Substitutions in a minibinder against a single-stranded DNA-binding protein

The target was a single-stranded DNA-binding protein from Acidobacteriota.

Target sequence: MAKSVNKVILVGNVGQDPEVKYTPSGVPVARVSLATNERFKDGNDQWQDRTEWHSIVAWQRLAEIVGEYVRKGTKLYIEGKLQTTSWQDRQSGEKKYRTEIVARDLVLLGSRENGQNAAAQAAGHGSDTEPAPAVVDDDIPF

Starting binder sequence: GEEDFSGFTISELREARERAMEELEEAGGDEAAKERVMAALDRIIVAAAKLDDSDEAFELMSNIYFVLEEEYLQ

A model of the two together, with the target as the first chain:
């Protein structure tokens, strides 16, 4: 009975700004849409790209971290478990399923990539905004 | 209140969820009965959240929240 493994490990980018909701009694919950990209060769030996979208549910402290720090484009490391729920749709009467990843751990990644984008934007906008953080040693007179 | 499920084990909370789901099906168009059942489901989430950060508690909370989302939070 306890010899199964249900574990998901993902690194990907957030597809849209998450929203933290609260149950009526105030328990925080957040859903995160996470994109992972992979490349594969098709039947003609040509490289193709595929994006997989993952639905992640975070509860309590993880939901609060999501609300405070996670935005569209944020790179995340996620550990969790798959959970499939079924129900009968009231309008169609059909049995439907939803599979989600219930998050157990979340690590914010990608600050260096965000820094590259910020440096490019800063270089285009402000004269007093130097690119110093990303190139702090570019003016090394040695 | 919250004390309705205080001290319940995770196994007892699952049983409470199953009973609430049966009551929800039986409610049909009775909106007062649906509200009572949805309130009970919400309190089960609160009780599960207090147990600890176990896989079983998070799974139960997610199962219940999905029902709340489909019925009342759209």
């Amino acid at each position: 009975m306890a010899k199964s493994v249900n574990k998901v490990i993902l690194v990907g980018n957030v597809g849209q700004d998450p929203e933290v909701k609260y149950t009526p009694s105030g328990v925080p919950v957040a859903r995160v849409s996470l994109a992972t990209n992979e490349r594969f060769k098709d039947g003609n030996d040509q490289w193709q790209d595929r994006t997989e979208w993952h639905s992640i549910v975070a509860w309590q402290r993880l939901a609060e971290i999501v609300g405070e720090y996670v935005r569209k484009g944020t790179k995340l490391y996620i550990e969790g478990k798959l959970q499939t729920t079924s129900w009968q749709d009231r309008q169609s009467g059909e049995k439907k399923y939803r599979t989600e990843i219930v998050a157990r751990d979340l690590v914010l990644l990608g600050s260096r990539e965000n820094g590259q984008n910020a440096a490019a934007q800063a270089a285009g906008h402000g004269s007093d905004t130097e690119p110093a953080p990303a190139v702090v040693d570019d003016d090394i007179p040695f | 209140g919250e004390e309705d499920f205080s001290g319940f084990t995770i196994s007892e909370l699952r049983e409470a969820r199953e009973r609430a789901m049966e009551e929800l099906e039986e409610a049909g168009g009775d909106e007062a009965a649906k509200e009572r059942v949805m309130a009970a489901l919400d309190r089960i989430i609160v009780a599960a959240a207090k147990l600890d950060d176990s896989d079983e508690a998070f799974e139960l909370m997610s199962n219940i929240y999905f029902v709340l989302e489909e019925e009342y939070l759209q």

All structures and effects on binding described here came from computation, and none was measured in an experiment.

Mutant 1. S62N, in helix 3 of the binder, left predicted binding about the same. The serine had formed a hydrogen bond with W59, on a strand of the target. Asparagine rested against that ring and bonded to the target's E100 instead, while the binder's D53 gained a salt bridge to target R104. One polar contact seemed able to replace another, and the starting design was kept.

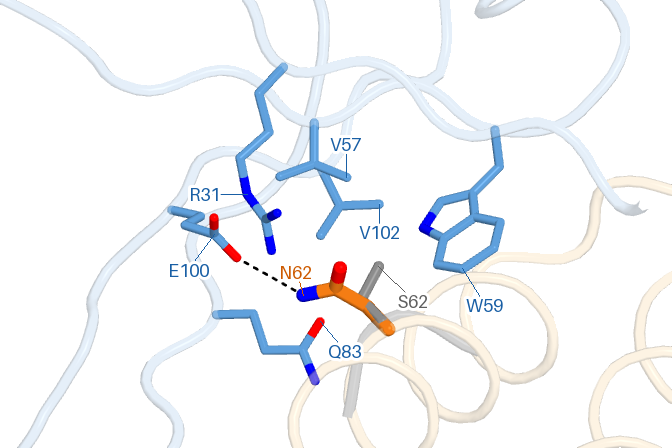
S62N, with the old side chain in gray, the new one in orange and target residues, including W59 and E100, in blue. Dashes in these pictures mark polar contacts in a single prediction; some don't hold up in repeat predictions, and the text doesn't count them.

Mutant 2. F8M, in a loop near the binder's N-terminus, made no appreciable difference in the model. Neither phenylalanine nor methionine was in steady contact with the target, so exchanging one hydrophobic side chain for another had little to offer the interface. F8 stayed.

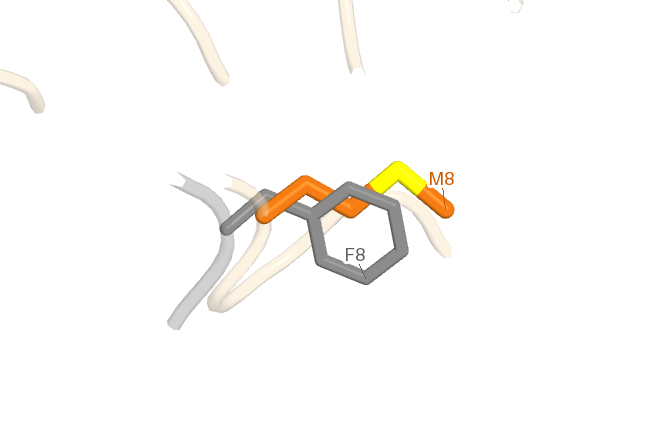
F8M, with no target residue near enough to be drawn.

Mutant 3. S62L, in helix 3, was computed to be unfavorable. Leucine lay against the target's V57 and Q83, but its side chain could not hydrogen-bond to W59 as serine had. Nearby, binder Y65 lost its contact with target T23, and binder F66 with target W87. The added hydrophobic bulk apparently did not make up for the missing bond and the disturbed neighbors. The substitution was dropped.

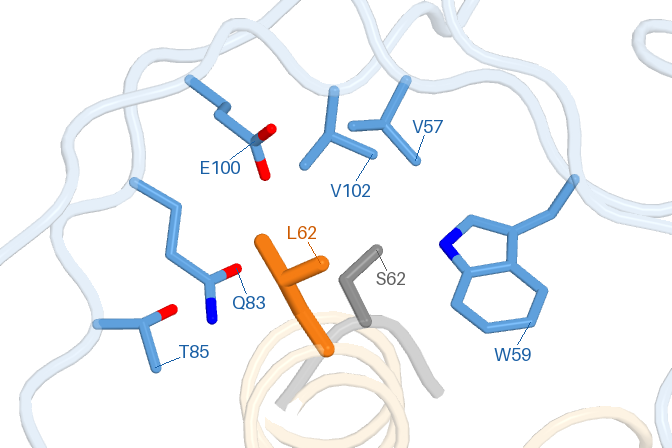
S62L among the target's V57, W59 and Q83.

Mutant 4. With D42M, in helix 2, the modelled interface deteriorated. Aspartate had fitted against a turn of the target, hydrogen-bonding to T23 and to both the side chain and backbone of S25. Methionine retained only a contact with P24. The binder's I45 also came away from target T23 and W59, and its Y65 from target R31, although its E71 gained a bond to target W87. The turn's hydroxyl and backbone groups probably need a short hydrogen-bond acceptor, and D42 was retained.

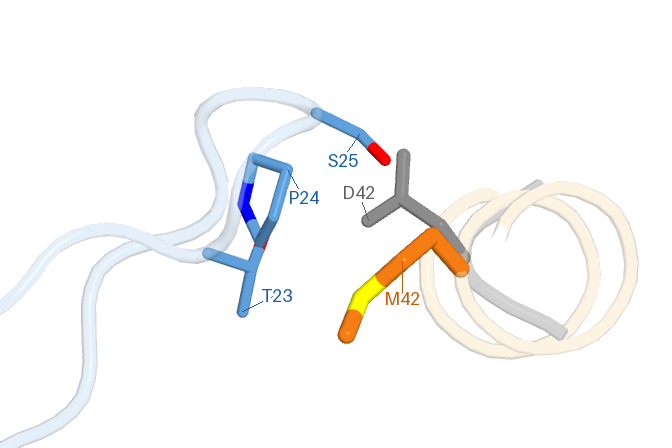
D42M beside the target's T23, P24 and S25.

Mutant 5. M61Q, in helix 3, brought neither a predicted gain nor a loss. Methionine had leaned on the target's W59 and Q60, whereas the more polar glutamine only grazed Q60. The binder shifted on the target, giving up some contact with T23 and P24 and forming new polar links to Q60 and R104. These changes may have offset each other, and the starting design remained the best design so far.

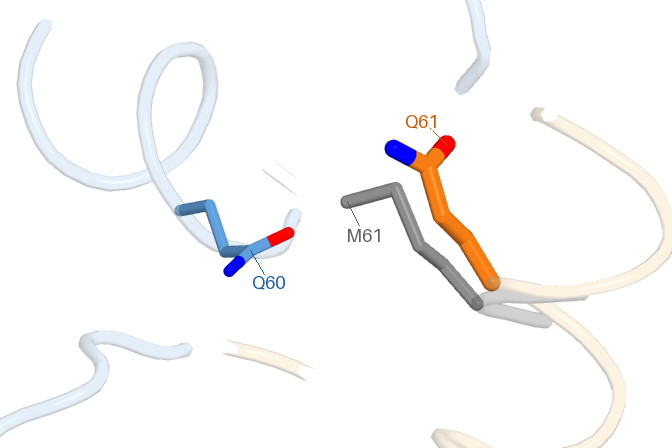
M61Q near the target's Q60, with the old binder superimposed on the new pose.

Mutant 6. F66N, in helix 3, produced a predicted gain. Phenylalanine had sat against the target's T85, W87 and R98. Asparagine kept touching T85 and W87 and added hydrogen bonds to R31, T85 and E100. An amide can both donate and accept hydrogen bonds, which likely suited this cluster of arginine, threonine and glutamate better than a nonpolar ring did. Elsewhere, binder D53 formed a salt bridge with target R104, and binder E70 formed one with target K96 while approaching the like-charged D89. This mutant became the best design so far.

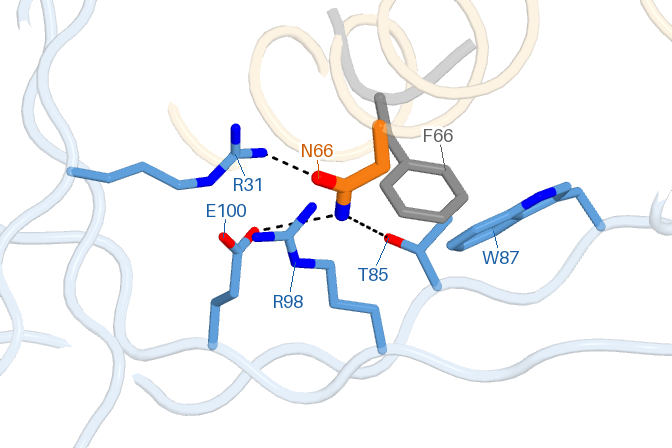
F66N surrounded by the target's R31, T85, W87, R98 and E100.

Mutant 7. S62A, in helix 3 of the F66N design, gave a large predicted loss. Removing the hydroxyl removed the hydrogen bond to the target's W59, and alanine made only glancing contact with W59 and T85. Together with the leucine and asparagine results, this suggested that the position needs a polar group, though the contacts alone did not explain why the loss was so large. Serine was kept.

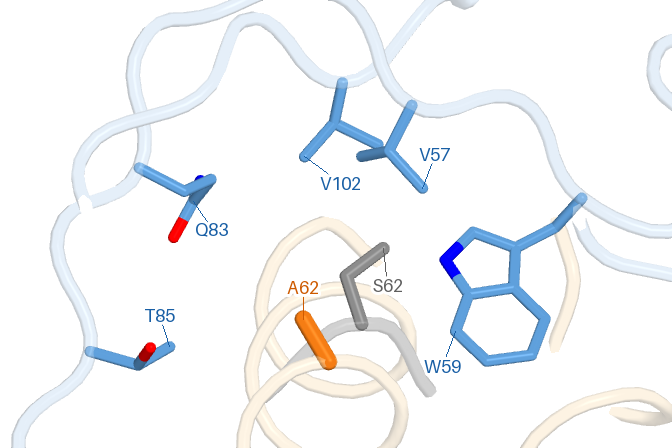
S62A near the target's W59 and T85.

Mutant 8. E70Q, late in helix 3, was computed to be roughly neutral. Glutamate had touched the target's W87 and paired with K96, but it also lay close to the negative D89. Glutamine shed both the attraction and the repulsion, stayed against W87 and hydrogen-bonded to it. Losses and gains plausibly balanced, and the substitution was not carried forward.

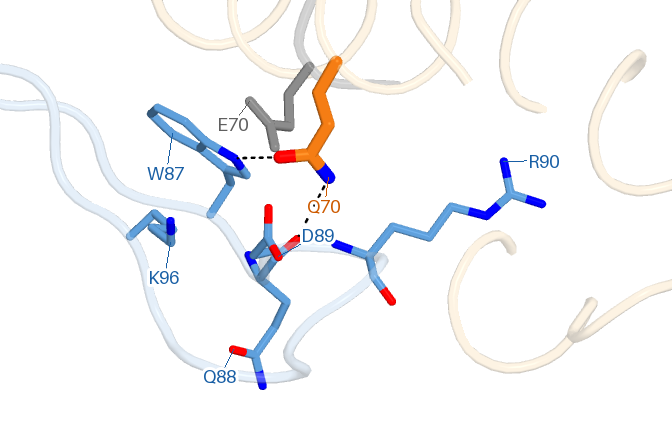
E70Q with the target's W87, D89 and K96.

Mutant 9. After D53K, in the loop between helices 2 and 3, the binder was about as likely to bind as before, by the model. Aspartate had held the target's R104 through a salt bridge and a backbone hydrogen bond, while lysine found no lasting partner. The binder's D55 moved against R104 as its F58 moved off it, and its E70 lost the bridge to target K96. Since even a charge reversal was tolerated, the D53 contacts appeared dispensable. The best design so far was unchanged.

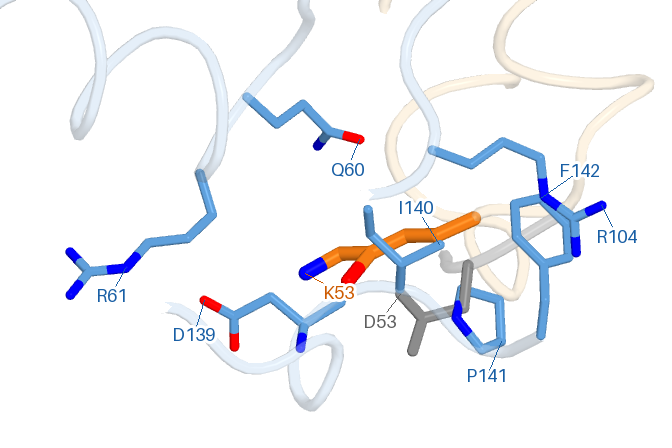
D53K with nearby target residues, including Q60, R61 and R104.

Mutant 10. N66H, in helix 3, led to a predicted loss. Histidine lay against the target's W87 and R98 and kept the hydrogen bond to E100, but not those that asparagine had made to R31 and T85. The binder's E69 also lost its salt bridge to target R98. Polarity alone was seemingly not enough: the compact amide appeared to reach partners that neither the histidine nor the phenylalanine ring could satisfy. N66 stayed.

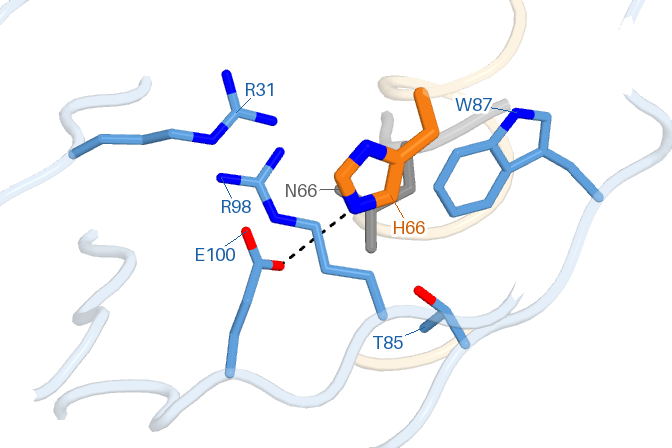
N66H amid the target's R31, T85, W87, R98 and E100.

Mutant 11. S62N, this time alongside N66, had no clear effect on predicted binding. Asparagine preserved serine's hydrogen bond to the target's W59, added bonds to Q83 and E100, and nestled against V57 and V102. Farther along the helix, binder E70 lost its salt bridge to target K96, and binder E71 its packing against target R90. A richer set of local contacts thus brought no net benefit, and S62 was retained.

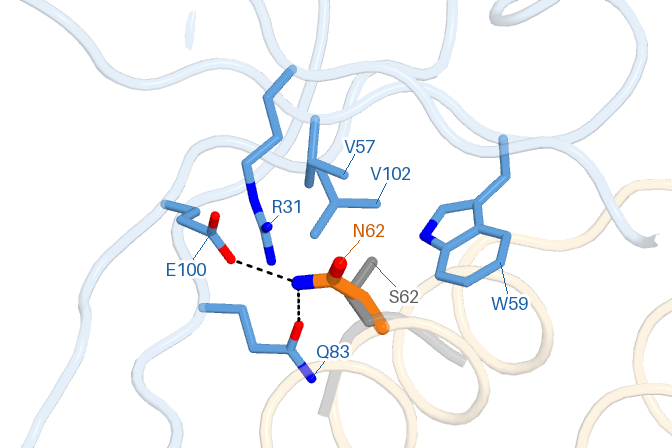
S62N with the target's V57, W59, Q83, E100 and V102.

Mutant 12. The modelled interface improved with N63R, in helix 3. Asparagine had merely touched the target's T85. Arginine kept that contact, extended along Q83, and hydrogen-bonded to Q83 and to the backbone of T84. Its length and its donor-rich tip probably let it use acceptors on this strand that the shorter side chain had left unused. The gain came despite the loss of the salt bridge between binder D53 and target R104. Carrying both F66N and N63R, this mutant became the best design so far.

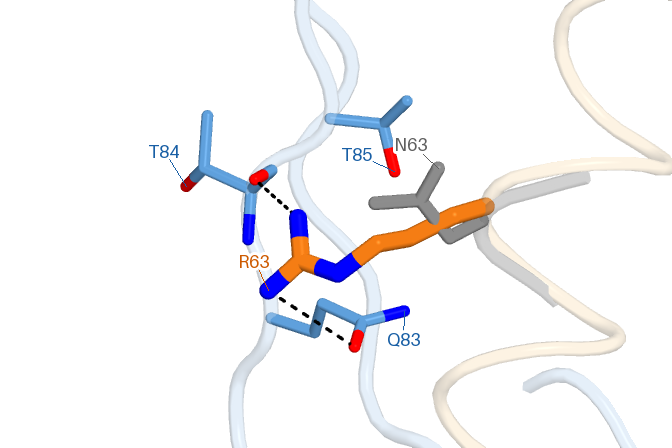
N63R alongside the target's Q83, T84 and T85.

Mutant 13. S62Q, in helix 3, made the new design less likely to bind, by the model. Glutamine kept serine's hydrogen bond to the target's W59, added one to E100 and pressed against V57 and V102. However, binder R63 lost its bond to target Q83, and target K81 exchanged its salt bridge with binder E59 for one with binder D55. A bond to W59 was therefore not sufficient. Glutamine, a methylene longer than asparagine, may have crowded the site, and it was not adopted.

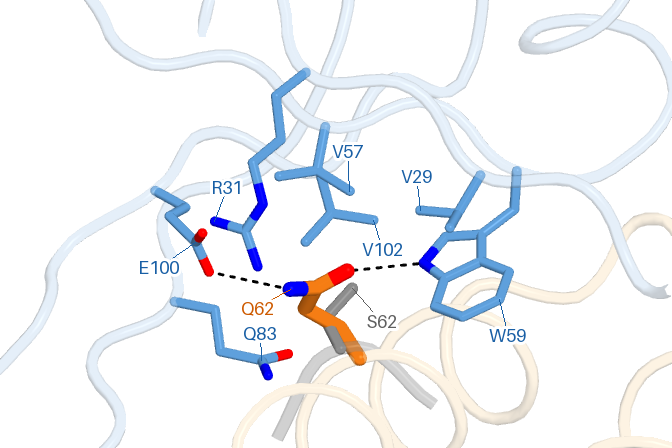
S62Q among the target's V57, W59, E100 and V102.

Mutant 14. S62N, now combined with R63 and N66, left the modelled interface about as favorable as before. Where serine had bonded only to the target's W59, asparagine bonded to W59, Q83 and E100 and touched V57. Meanwhile, binder R63 lost its hold on target Q83, and binder I45 its contact with target W59. The neighbors at 62 and 63 may have competed for Q83. Serine stayed in place.

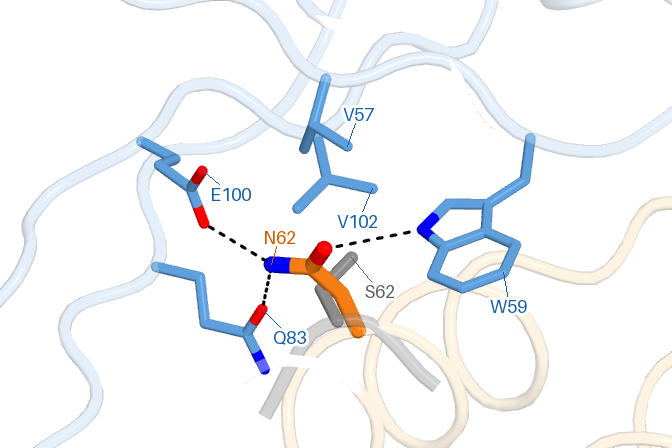
S62N near the target's V57, W59, Q83 and E100.

Mutant 15. Predicted binding held steady with F58N, early in helix 3. Phenylalanine had rested on the target's W59 and R104, and the smaller asparagine reached only W59. Binder M61 also lost contact with target Q60, and binder R63 with target T85. The contacts did not explain why this cost so little, but the aromatic ring seemed not to be essential. The substitution was not kept.

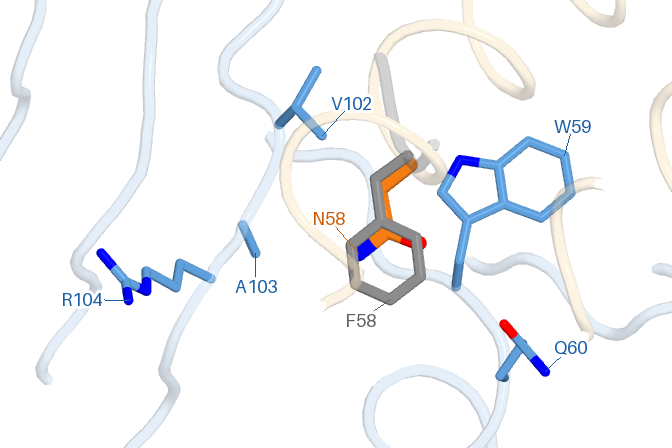
F58N beside the target's W59 and R104.

Mutant 16. E59N, in helix 3, was computed to be neither favorable nor unfavorable. Glutamate had lain against the target's K81 and formed a salt bridge with it. Asparagine gave up both interactions but retained the packing and backbone hydrogen bond with the target's Q83. The charge pair may have contributed little, as is common for salt bridges exposed to water. E59 was retained.

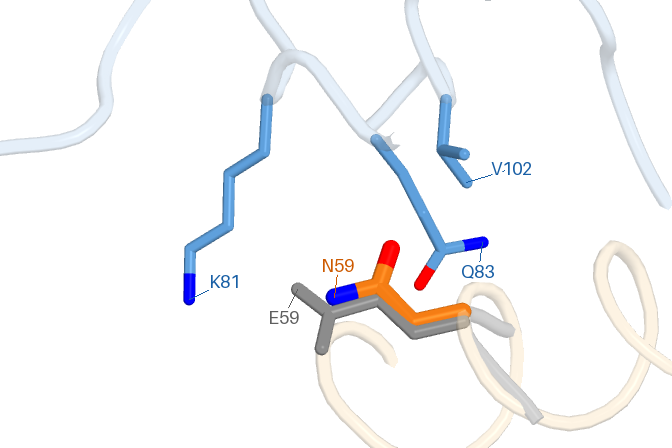
E59N next to the target's K81 and Q83.

The best design overall was mutant 12, which combined F66N and N63R. It showed a large predicted gain over the starting design, and its interface was modelled with confidence.

Final binder sequence: GEEDFSGFTISELREARERAMEELEEAGGDEAAKERVMAALDRIIVAAAKLDDSDEAFELMSRIYNVLEEEYLQ

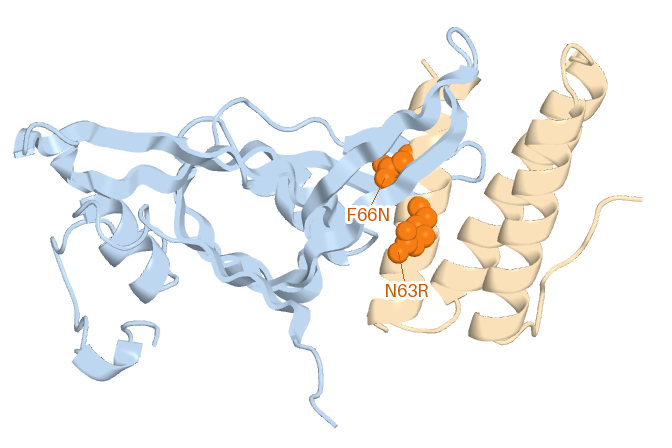
The whole final complex, with the target in pale blue, the binder in pale orange and the substituted side chains, R63 and N66, as orange spheres.

Against this target, the predictions favored well-fitted hydrogen bonds from binder helix 3 to the target's strands. Position 66 did best with asparagine, which linked target R31, T85 and E100, and position 63 with arginine, which reached target Q83 and the T84 backbone. Position 62, facing target W59, called for a small polar side chain, either serine or asparagine. On helix 2, aspartate at 42 suited the target's turn from T23 to S25. The binder's I45 and Y65 packed against target T23 and W59, but neither was substituted, so their importance was untested.

The predictions argued against alanine, leucine or glutamine at 62, phenylalanine or histidine at 66, and methionine at 42. They were indifferent to the single substitutions tried at 8, 53, 58, 59, 61 and 70, several of which removed a salt bridge. Extra contacts at one position were no guarantee of a predicted gain, particularly when other binder residues lost theirs.